An arginine near the end of the target's chain marked this site, a positive charge among helical leucines. The target was a LuxR C-terminal-related transcriptional regulator from Streptomycetaceae, and the binder was an antibody Fv. All structures and binding outcomes here were computed rather than measured.

Target: MTHDHLDRLRIAADRTKGLSRRRAEVLDLIGKDFSNQEIAALLQIEERTVKAHTAALFEQLGVGSRIQLAQAALLCRLEDCT

Starting binder: VH: EVQLVESGGGLVQPGGSLRLSCAASGFDIGRADIHWVRQAPGKGLEWLGEIFAKIGTTDYADSVKGRFTISADTSKNTAYLQMNSLRAEDTAVYYCARSLGSFSRRAFDYWGQGTLVTVSS VL: DIQMTQSPSSLSASVGDRVTITCRASQDIEDDLAWYQQKPGKAPKLLIYSASTLQSGVPSRFSGSGSGTDFTLTISSLQPEDFATYYCQQGYSRRLTFGQGTKVEIK

A model of the two together, with the target as the first chain:
């Protein structure tokens, strides 16, 4: 993990402050290792809607993978980035 | 079926220690936050703290900070409340409860049935 | 910490009555408010989260409203099984807090 990668994750974690409620819920569940299908069931929405939220999360948080979304969510918990 | 079961309550002298367990079934505690909440006889609910078991991060209410420690063992799917320097005012029913979110949906959808701790001479 | 103040602290009502309980937060908590029902000798049960979203399996006579600092739980037609103590809880801050509770008794 490079210094630049960790810096991007910290920026992503800080950007969670601007998320809609639904996107914050999806990100939180991604950080807890739920699949799109599991998230869809828990939130009572379609899986395609979860995928759309995930795509929006990539753009809004400036990360390129689901692993980076999960890392940003966990970093938010560790550093209380609220 | 999601279930939480507390155990380890009992009678203890002031200044004593006691460890409570919260055994989870029907879900992985690494996919949730586990909270401890107590209720003194005839009184309301008091949040004590939480653990996100996946990474071990905790938070505590000021009333118990420094005396109580929350931990978890994900391989046993169990959370713990270590209570030290117990006082009479710690007498309560102790519940564990689950929230799915760490920074969203911070409501308790499942609770255990509680375990009674009595601190008395 | 965010203080949660419920009113009234108790009330007496008859089966079929409309019951309203209020909860006030000491600061803006957006809609991060939950309501619980607790019967004697039992654990609390989640009724409503996010101020107005009904938990699965909860009867539709329960509803929640409000945002910011002022919140309301309404039971549209009180049933015999609704005699209990009701608590609000904010989820906005890292340290969660409950209201003092409202006891609903049969008249």
């Amino acid at each position: 993990m490079t210094h630049d990668h960790l810096d991007r994750l910290r920026i992503a974690a800080d950007r969670t402050k601007g998320l809609s409620r639904r996107r914050a819920e999806v990100l939180d569940l991604i950080g807890k290792d739920f699949s799109n299908q599991e998230i869809a069931a828990l939130l009572q929405i379609e899986e395609r809607t979860v995928k759309a939220h995930t795509a929006a999360l990539f753009e809004q948080l400036g990360v390129g993978s689901r692993i980076q979304l999960a890392q940003a969510a966990l970093l938010c918990r560790l550093e209380d980035c609220t | 079926e999601v279930q939480l079961v507390e155990s380890g309550g009992g009678l203890v002298q002031p200044g004593g220690s006691l460890r409570l367990s919260c055994a989870a079934s029907g879900f992985d505690i690494g996919r949730a936050d586990i909270h401890w909440v107590r209720q003194a006889p005839g009184k309301g609910l008091e949040w004590l703290g939480e653990i996100f078991a996946k990474i071990g991060t905790t938070d505590y209410a000021d009333s118990v900070k420094g005396r109580f420690t929350i931990s978890a063992d994900t391989s046993k799917n169990t959370a713990y409340l270590q209570m030290n320097s117990l006082r009479a005012e710690d007498t309560a029913v102790y519940y564990c409860a689950r929230s799915l979110g760490s920074f969203s949906r911070r409501a308790f959808d499942y609770w255990g049935q509680g375990t009674l701790v009595t601190v008395s001479s | 910490d965010i203080q949660m103040t419920q009113s009234p602290s108790s009330l007496s009502a008859s089966v079929g009555d409309r019951v309203t309980i209020t909860c006030r937060a000491s600061q803006d908590i957006e809609d991060d408010l939950a309501w619980y029902q607790q019967k004697p000798g039992k654990a609390p049960k989640l009724l409503i989260y996010s101020a107005s979203t009904l938990q699965s399996g909860v009867p539709s006579r329960f509803s929640g409203s409000g945002s910011g600092t002022d919140f309301t739980l309404t039971i549209s037609s009180l049933q015999p099984e609704d005699f209990a103590t009701y608590y609000c809880q904010q989820g906005y801050s890292r340290r969660l807090t409950f209201g003092q509770g409202t006891k609903v008794e049969i008249k």

Numbering is sequential along each chain. Binder residues carry VH or VL, and the others belong to the target. That arginine, Arg77, began in salt bridges with VH Asp33 and VH Glu50. Each candidate was made from, and compared with, the best design so far, called the template.

With VH arginine 31 swapped to tyrosine, the binder's predicted hold on the target was far weaker. This CDR-H1 arginine had paired with Glu38, leaned against Phe34 and hydrogen-bonded to the backbone of Asp33. Tyrosine could not supply the charge, and the candidate had no reliable placement.

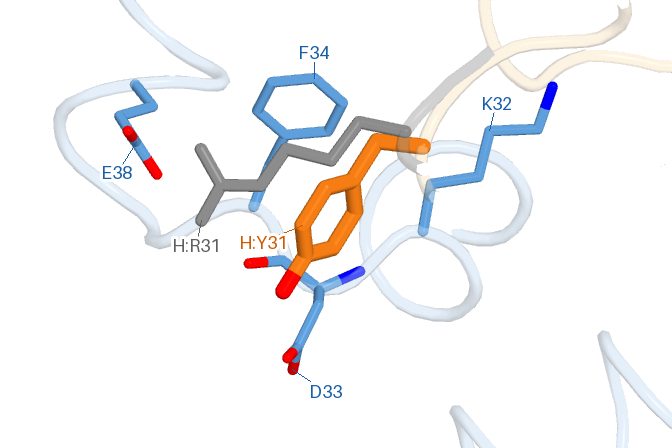
VH arginine 31 (gray) to tyrosine (orange), overlaid on the earlier pose, with target Lys32, Asp33, Phe34 and Glu38 in blue. These views use one predicted model apiece and draw its polar contacts as dashes; the text follows the consensus of the predictions, so the two can differ.

The candidate combining VH arginine 31 to aspartate, VH threonine 57 to serine, VH serine 104 to threonine and VL serine 50 to valine lost much predicted affinity. Its pose was uncertain. Aspartate would plausibly repel Glu38, but the other swaps altered hydrogen-bond partners of Arg77, Asp28 and Arg21, so the cause was not isolated.

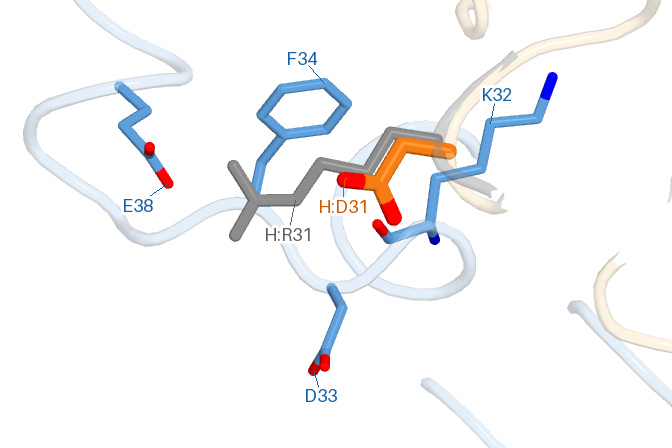
VH arginine 31 to aspartate, overlaid on the earlier pose near target Phe34 and Glu38.

Changing VH aspartate 33 to glutamate, serine 102 to methionine, phenylalanine 103 to leucine and serine 104 to asparagine was about neutral for predicted binding. VH Glu33 kept the bridges to Lys32 and Arg77, though near the negative Asp28. CDR-H3 lost hydrogen bonds to Asp28, while VH Met102 met Glu25, VH Leu103 met Leu42 and VH Asn104 found no lasting partner. Gains and losses may have cancelled, and the template stayed.

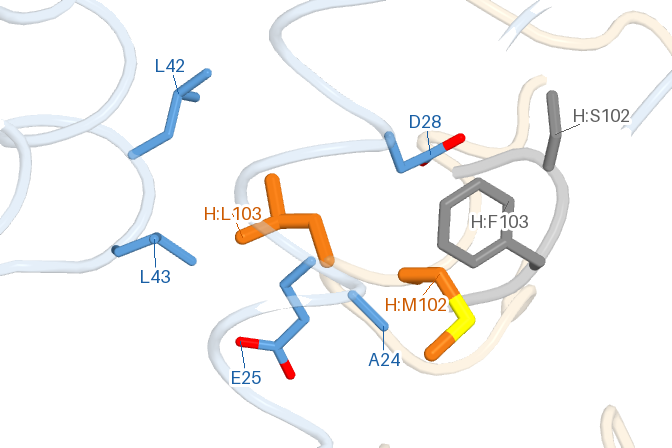
VH phenylalanine 103 to leucine and serine 102 to methionine, with the old binder overlaid on the new pose near target Glu25, Asp28 and Leu42.

For VH arginine 31 to phenylalanine with VH alanine 32 to valine, predicted affinity declined steeply from the template. No dependable pose emerged. The alanine had only grazed Lys32, so losing the bridge to Glu38 seemed the likelier cause.

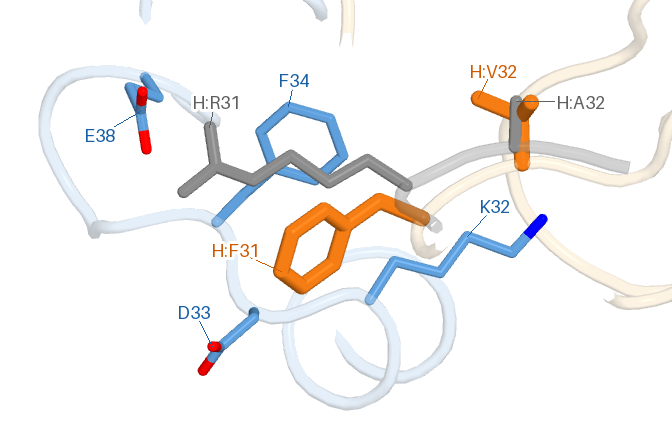
VH arginine 31 to phenylalanine and alanine 32 to valine, overlaid on the earlier pose near target Lys32, Phe34 and Glu38.

I'd call VH arginine 31 to isoleucine a heavy loser for predicted binding. The binder could not be placed with confidence. A hydrocarbon side chain might suit Phe34, but offered nothing to Glu38 or the Asp33 backbone.

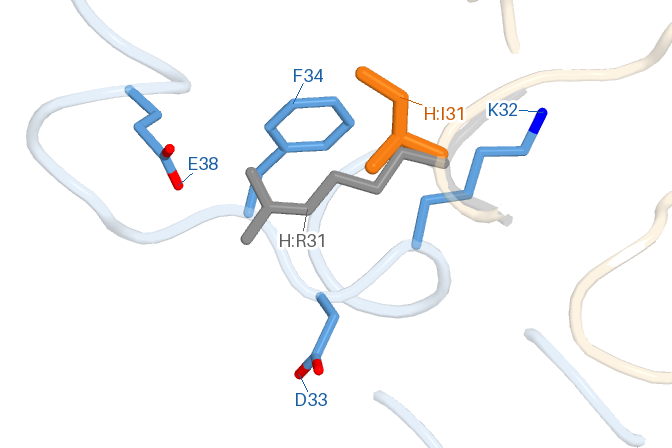
VH arginine 31 to isoleucine, overlaid on the earlier pose near target Asp33, Phe34 and Glu38.

VH glutamate 50 to tryptophan rendered the modelled binder less potent. The CDR-H2 salt bridge to Arg77 became a glancing contact, and VL Arg94 lost its bridge to Asp80. An aromatic ring can stack against arginine, but here it apparently could not replace the acid.

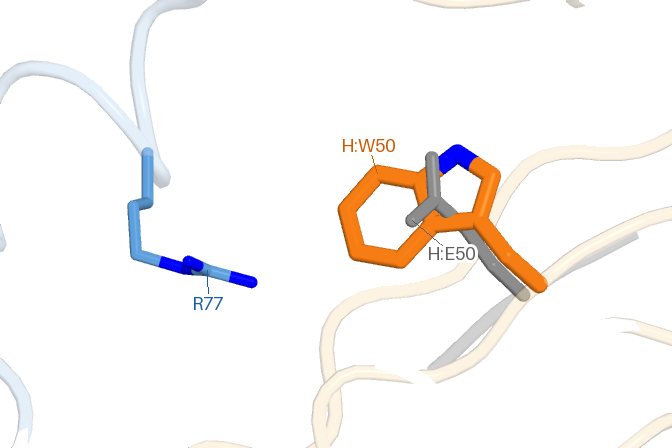
VH glutamate 50 to tryptophan, beside target Arg77.

In the VH arginine 31 to proline candidate, the predicted hold was much weaker, with no trustworthy pose. Proline lacked the reach and charge to meet Glu38, and may also have constrained the loop.

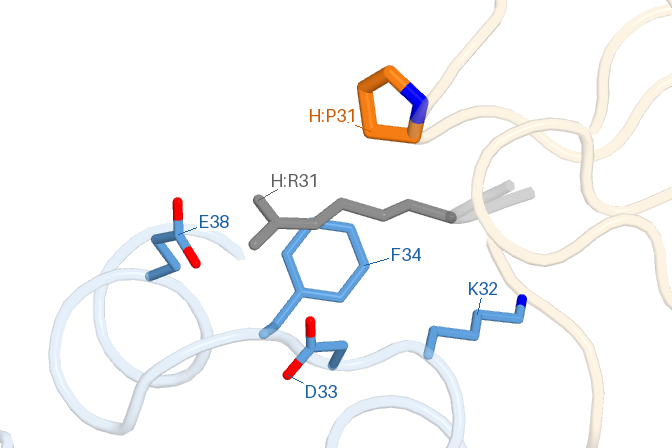
VH arginine 31 to proline, near target Phe34 and Glu38.

The VH glycine 101 to serine candidate roughly kept its predicted affinity. Like glycine, serine only brushed Asp28 and Lys32, and it just reached Glu25. Neighboring CDR-H3 residues traded contacts without evident benefit, so the swap was not kept.

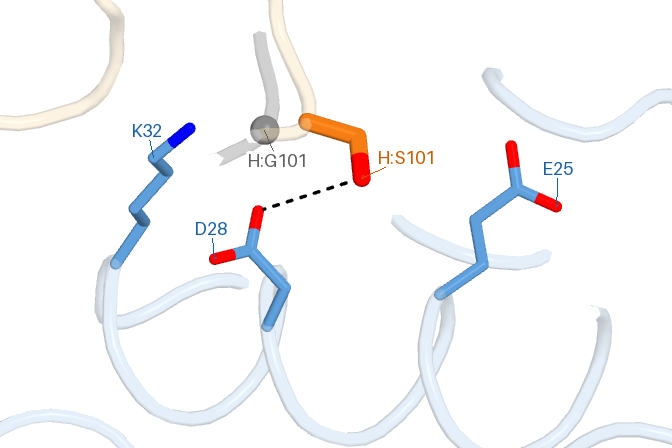
VH glycine 101 to serine, near target Glu25, Asp28 and Lys32.

Changing VH aspartate 33 to methionine badly hurt predicted binding and left the pose unresolved. The aspartate had bridged Lys32 and Arg77. Since glutamate had been tolerated in an earlier combination, negative charge probably mattered more than exact length.

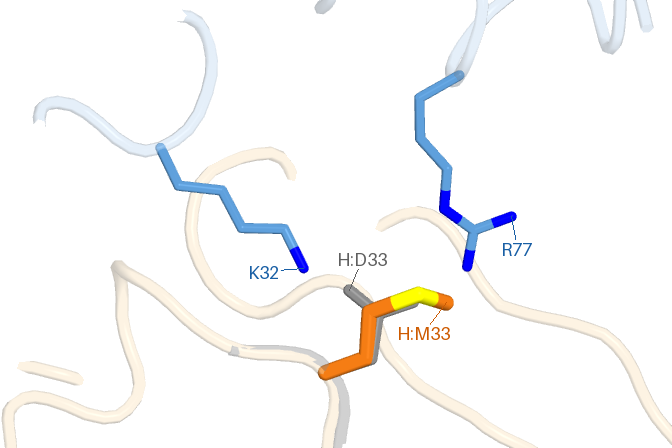
VH aspartate 33 to methionine, overlaid on the earlier pose near target Lys32 and Arg77.

For VH threonine 57 to tyrosine, predicted affinity improved over the template. This CDR-H2 threonine had hydrogen-bonded to Arg77 and touched Leu78. Tyrosine instead lay against Arg77, plausibly a favorable meeting of ring and cation. VH Leu100 also gained contact with Leu29 and Leu42, and the VH Ser102 backbone bonded to Arg77. This became the template.

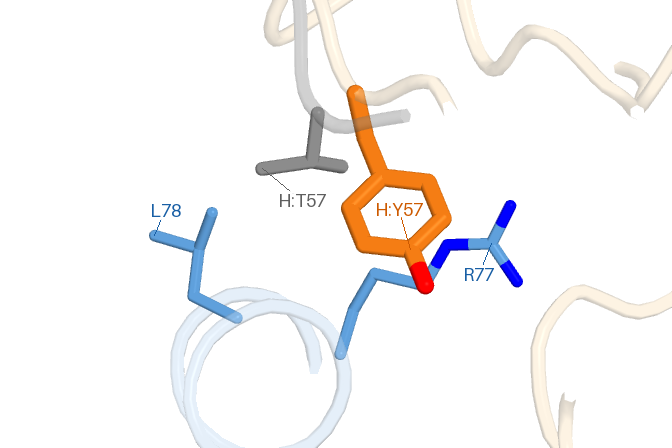
VH threonine 57 to tyrosine, beside target Arg77 and Leu78.

I'd call VH alanine 32 to glycine with VH glutamate 50 to glycine a loser for predicted binding. VH Gly32 still skimmed Lys32, but VH Gly50 gave up the bridge to Arg77, and VH Ile55 also lost touch with that arginine. As with tryptophan, the missing acid was a plausible cause, though it was not isolated here.

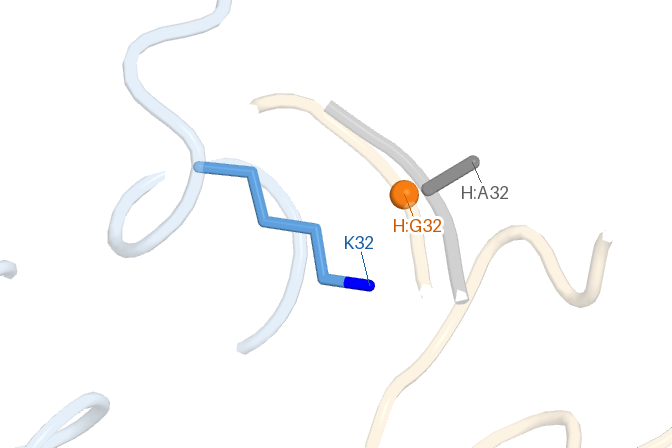
VH alanine 32 to glycine, near target Lys32.

VH alanine 32 to tryptophan made the binder less potent in the prediction. The large ring reached Phe34 and Leu42, but VH Leu100 lost Leu29, Leu42 and its backbone hydrogen bond to Lys32. The new contacts seemed to come at CDR-H3's expense.

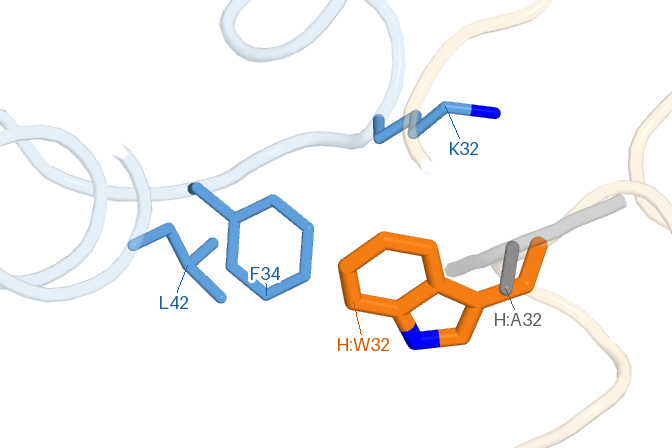
VH alanine 32 to tryptophan, near target Lys32, Phe34 and Leu42.

With VH leucine 100 to isoleucine and VH glycine 101 to leucine, the predicted hold was stronger. VH Ile100 kept Leu42 and the backbone bond to Lys32, while VH Leu101 took over Leu29 and settled against Glu25 and Asp28. Covering that helical surface may have outweighed losing the bridge from VH Asp33 to Lys32, although neither swap was tested alone. Both entered the template.

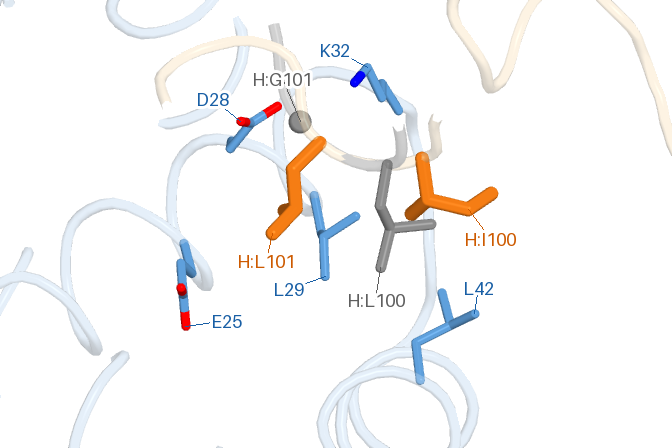
VH leucine 100 to isoleucine and glycine 101 to leucine, near target Glu25, Asp28, Leu29 and Leu42.

The candidate with VH phenylalanine 52 to isoleucine, VH tyrosine 57 to asparagine, VH leucine 101 to arginine and VL tyrosine 49 to phenylalanine lost much predicted affinity. It had no credible pose. It removed aromatic rings from around Arg77, put a charge where leucine had covered Leu29, and altered a framework residue skirting Gln44. No single swap could be blamed.

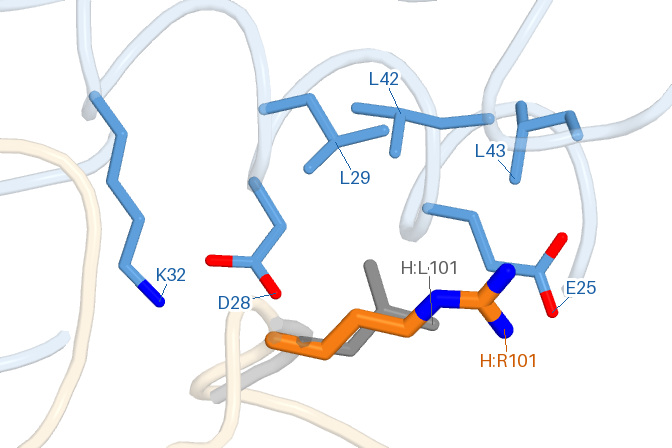
VH leucine 101 to arginine, near target Glu25, Asp28 and Leu29.

Changing VH isoleucine 100 to phenylalanine hurt predicted binding. The ring kept Leu42 and the backbone bond to Lys32, and VH Asp33 even regained its bridge to Lys32. The contacts did not explain the decline.

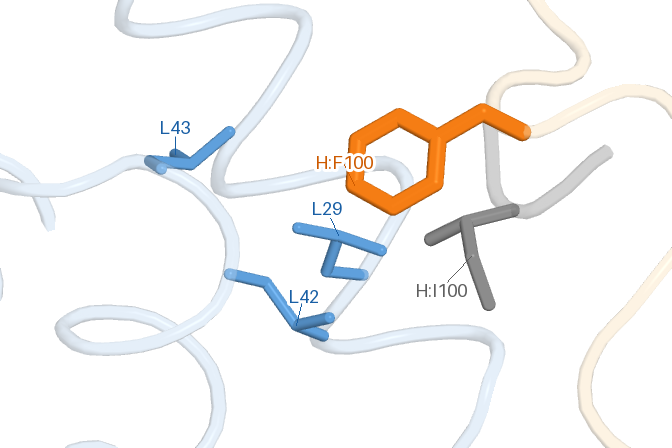
VH isoleucine 100 to phenylalanine, near target Leu29 and Leu42.

For VL glutamate 30 to aspartate, predicted affinity showed no real departure from the template. The shorter CDR-L1 acid lost its bridge to Arg21, perhaps cheaply because VL Asp31 and VL Asp32 lay alongside. The glutamate stayed.

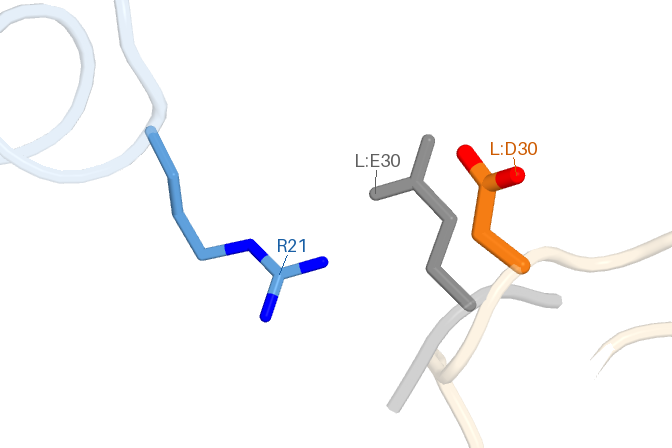
VL glutamate 30 to aspartate, near target Arg21.

I'd call the combination of VH alanine 32 to tryptophan, isoleucine 100 to phenylalanine, arginine 106 to lysine and alanine 107 to tyrosine a winner for predicted binding. VH Trp32 covered Phe34 and Leu42, while VH Phe100 held Leu29, Leu42 and the backbone bond to Lys32. VH Lys106 lacked the arginine's close approach to the like-charged Arg77, and VH Tyr107 just reached Leu42. VH Asp33 again bridged Lys32.

VH Trp32 and VH Phe100 had each lowered predicted binding alone. They may have fitted better together, or the other swaps may have supplied the gain. All four entered the template.

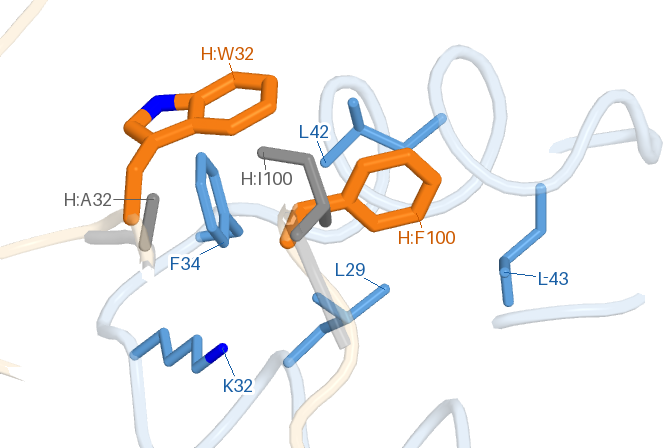
VH isoleucine 100 to phenylalanine and alanine 32 to tryptophan, near target Leu29, Phe34 and Leu42.

VH arginine 31 to leucine rendered the modelled binder far less potent, with no secure pose. In this template the arginine no longer bonded to the Asp33 backbone, which pointed to its Glu38 bridge and Phe34 contact as the important features.

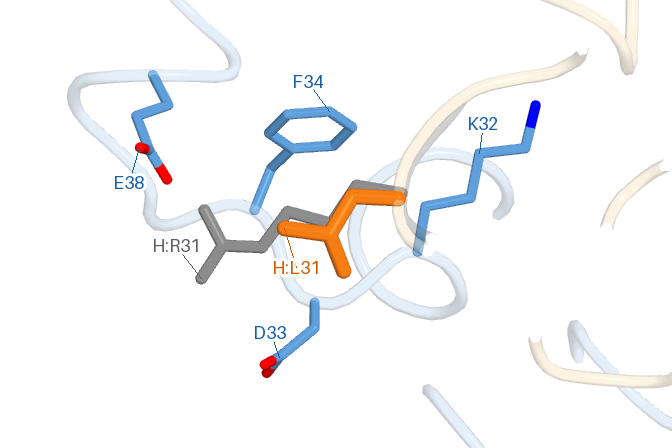
VH arginine 31 to leucine, overlaid on the earlier pose near target Phe34 and Glu38.

The best design overall therefore carried VH Trp32, Tyr57, Phe100, Leu101, Lys106 and Tyr107, with VL unchanged. Its interface was confidently modelled, and its predicted binding was far better than at the start.

Final binder: VH: EVQLVESGGGLVQPGGSLRLSCAASGFDIGRWDIHWVRQAPGKGLEWLGEIFAKIGYTDYADSVKGRFTISADTSKNTAYLQMNSLRAEDTAVYYCARSFLSFSRKYFDYWGQGTLVTVSS VL: DIQMTQSPSSLSASVGDRVTITCRASQDIEDDLAWYQQKPGKAPKLLIYSASTLQSGVPSRFSGSGSGTDFTLTISSLQPEDFATYYCQQGYSRRLTFGQGTKVEIK

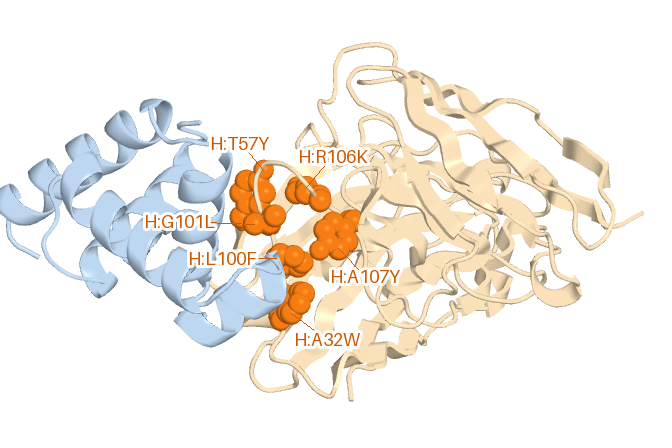
The final complex, with the target pale blue, the binder pale orange and side chains that differ from the start as orange spheres.

The predictions favored, above all, matched charges: arginine at VH 31 facing Glu38, an acid at VH 33 for Lys32 and Arg77, and glutamate at VH 50 for Arg77. They also favored tyrosine at VH 57 against Arg77, beside the retained VH Phe52. Large hydrophobic side chains at VH 32, 100 and 101 suited the surface formed by Leu29, Phe34 and Leu42, but were supported only in combinations. Acids in CDR-L1 complemented Arg21, with some latitude at VL 30.

The predictions argued against giving up the charge at VH 31, 33 or 50, and against adding an aromatic ring at VH 32 or 100 without considering its neighbors.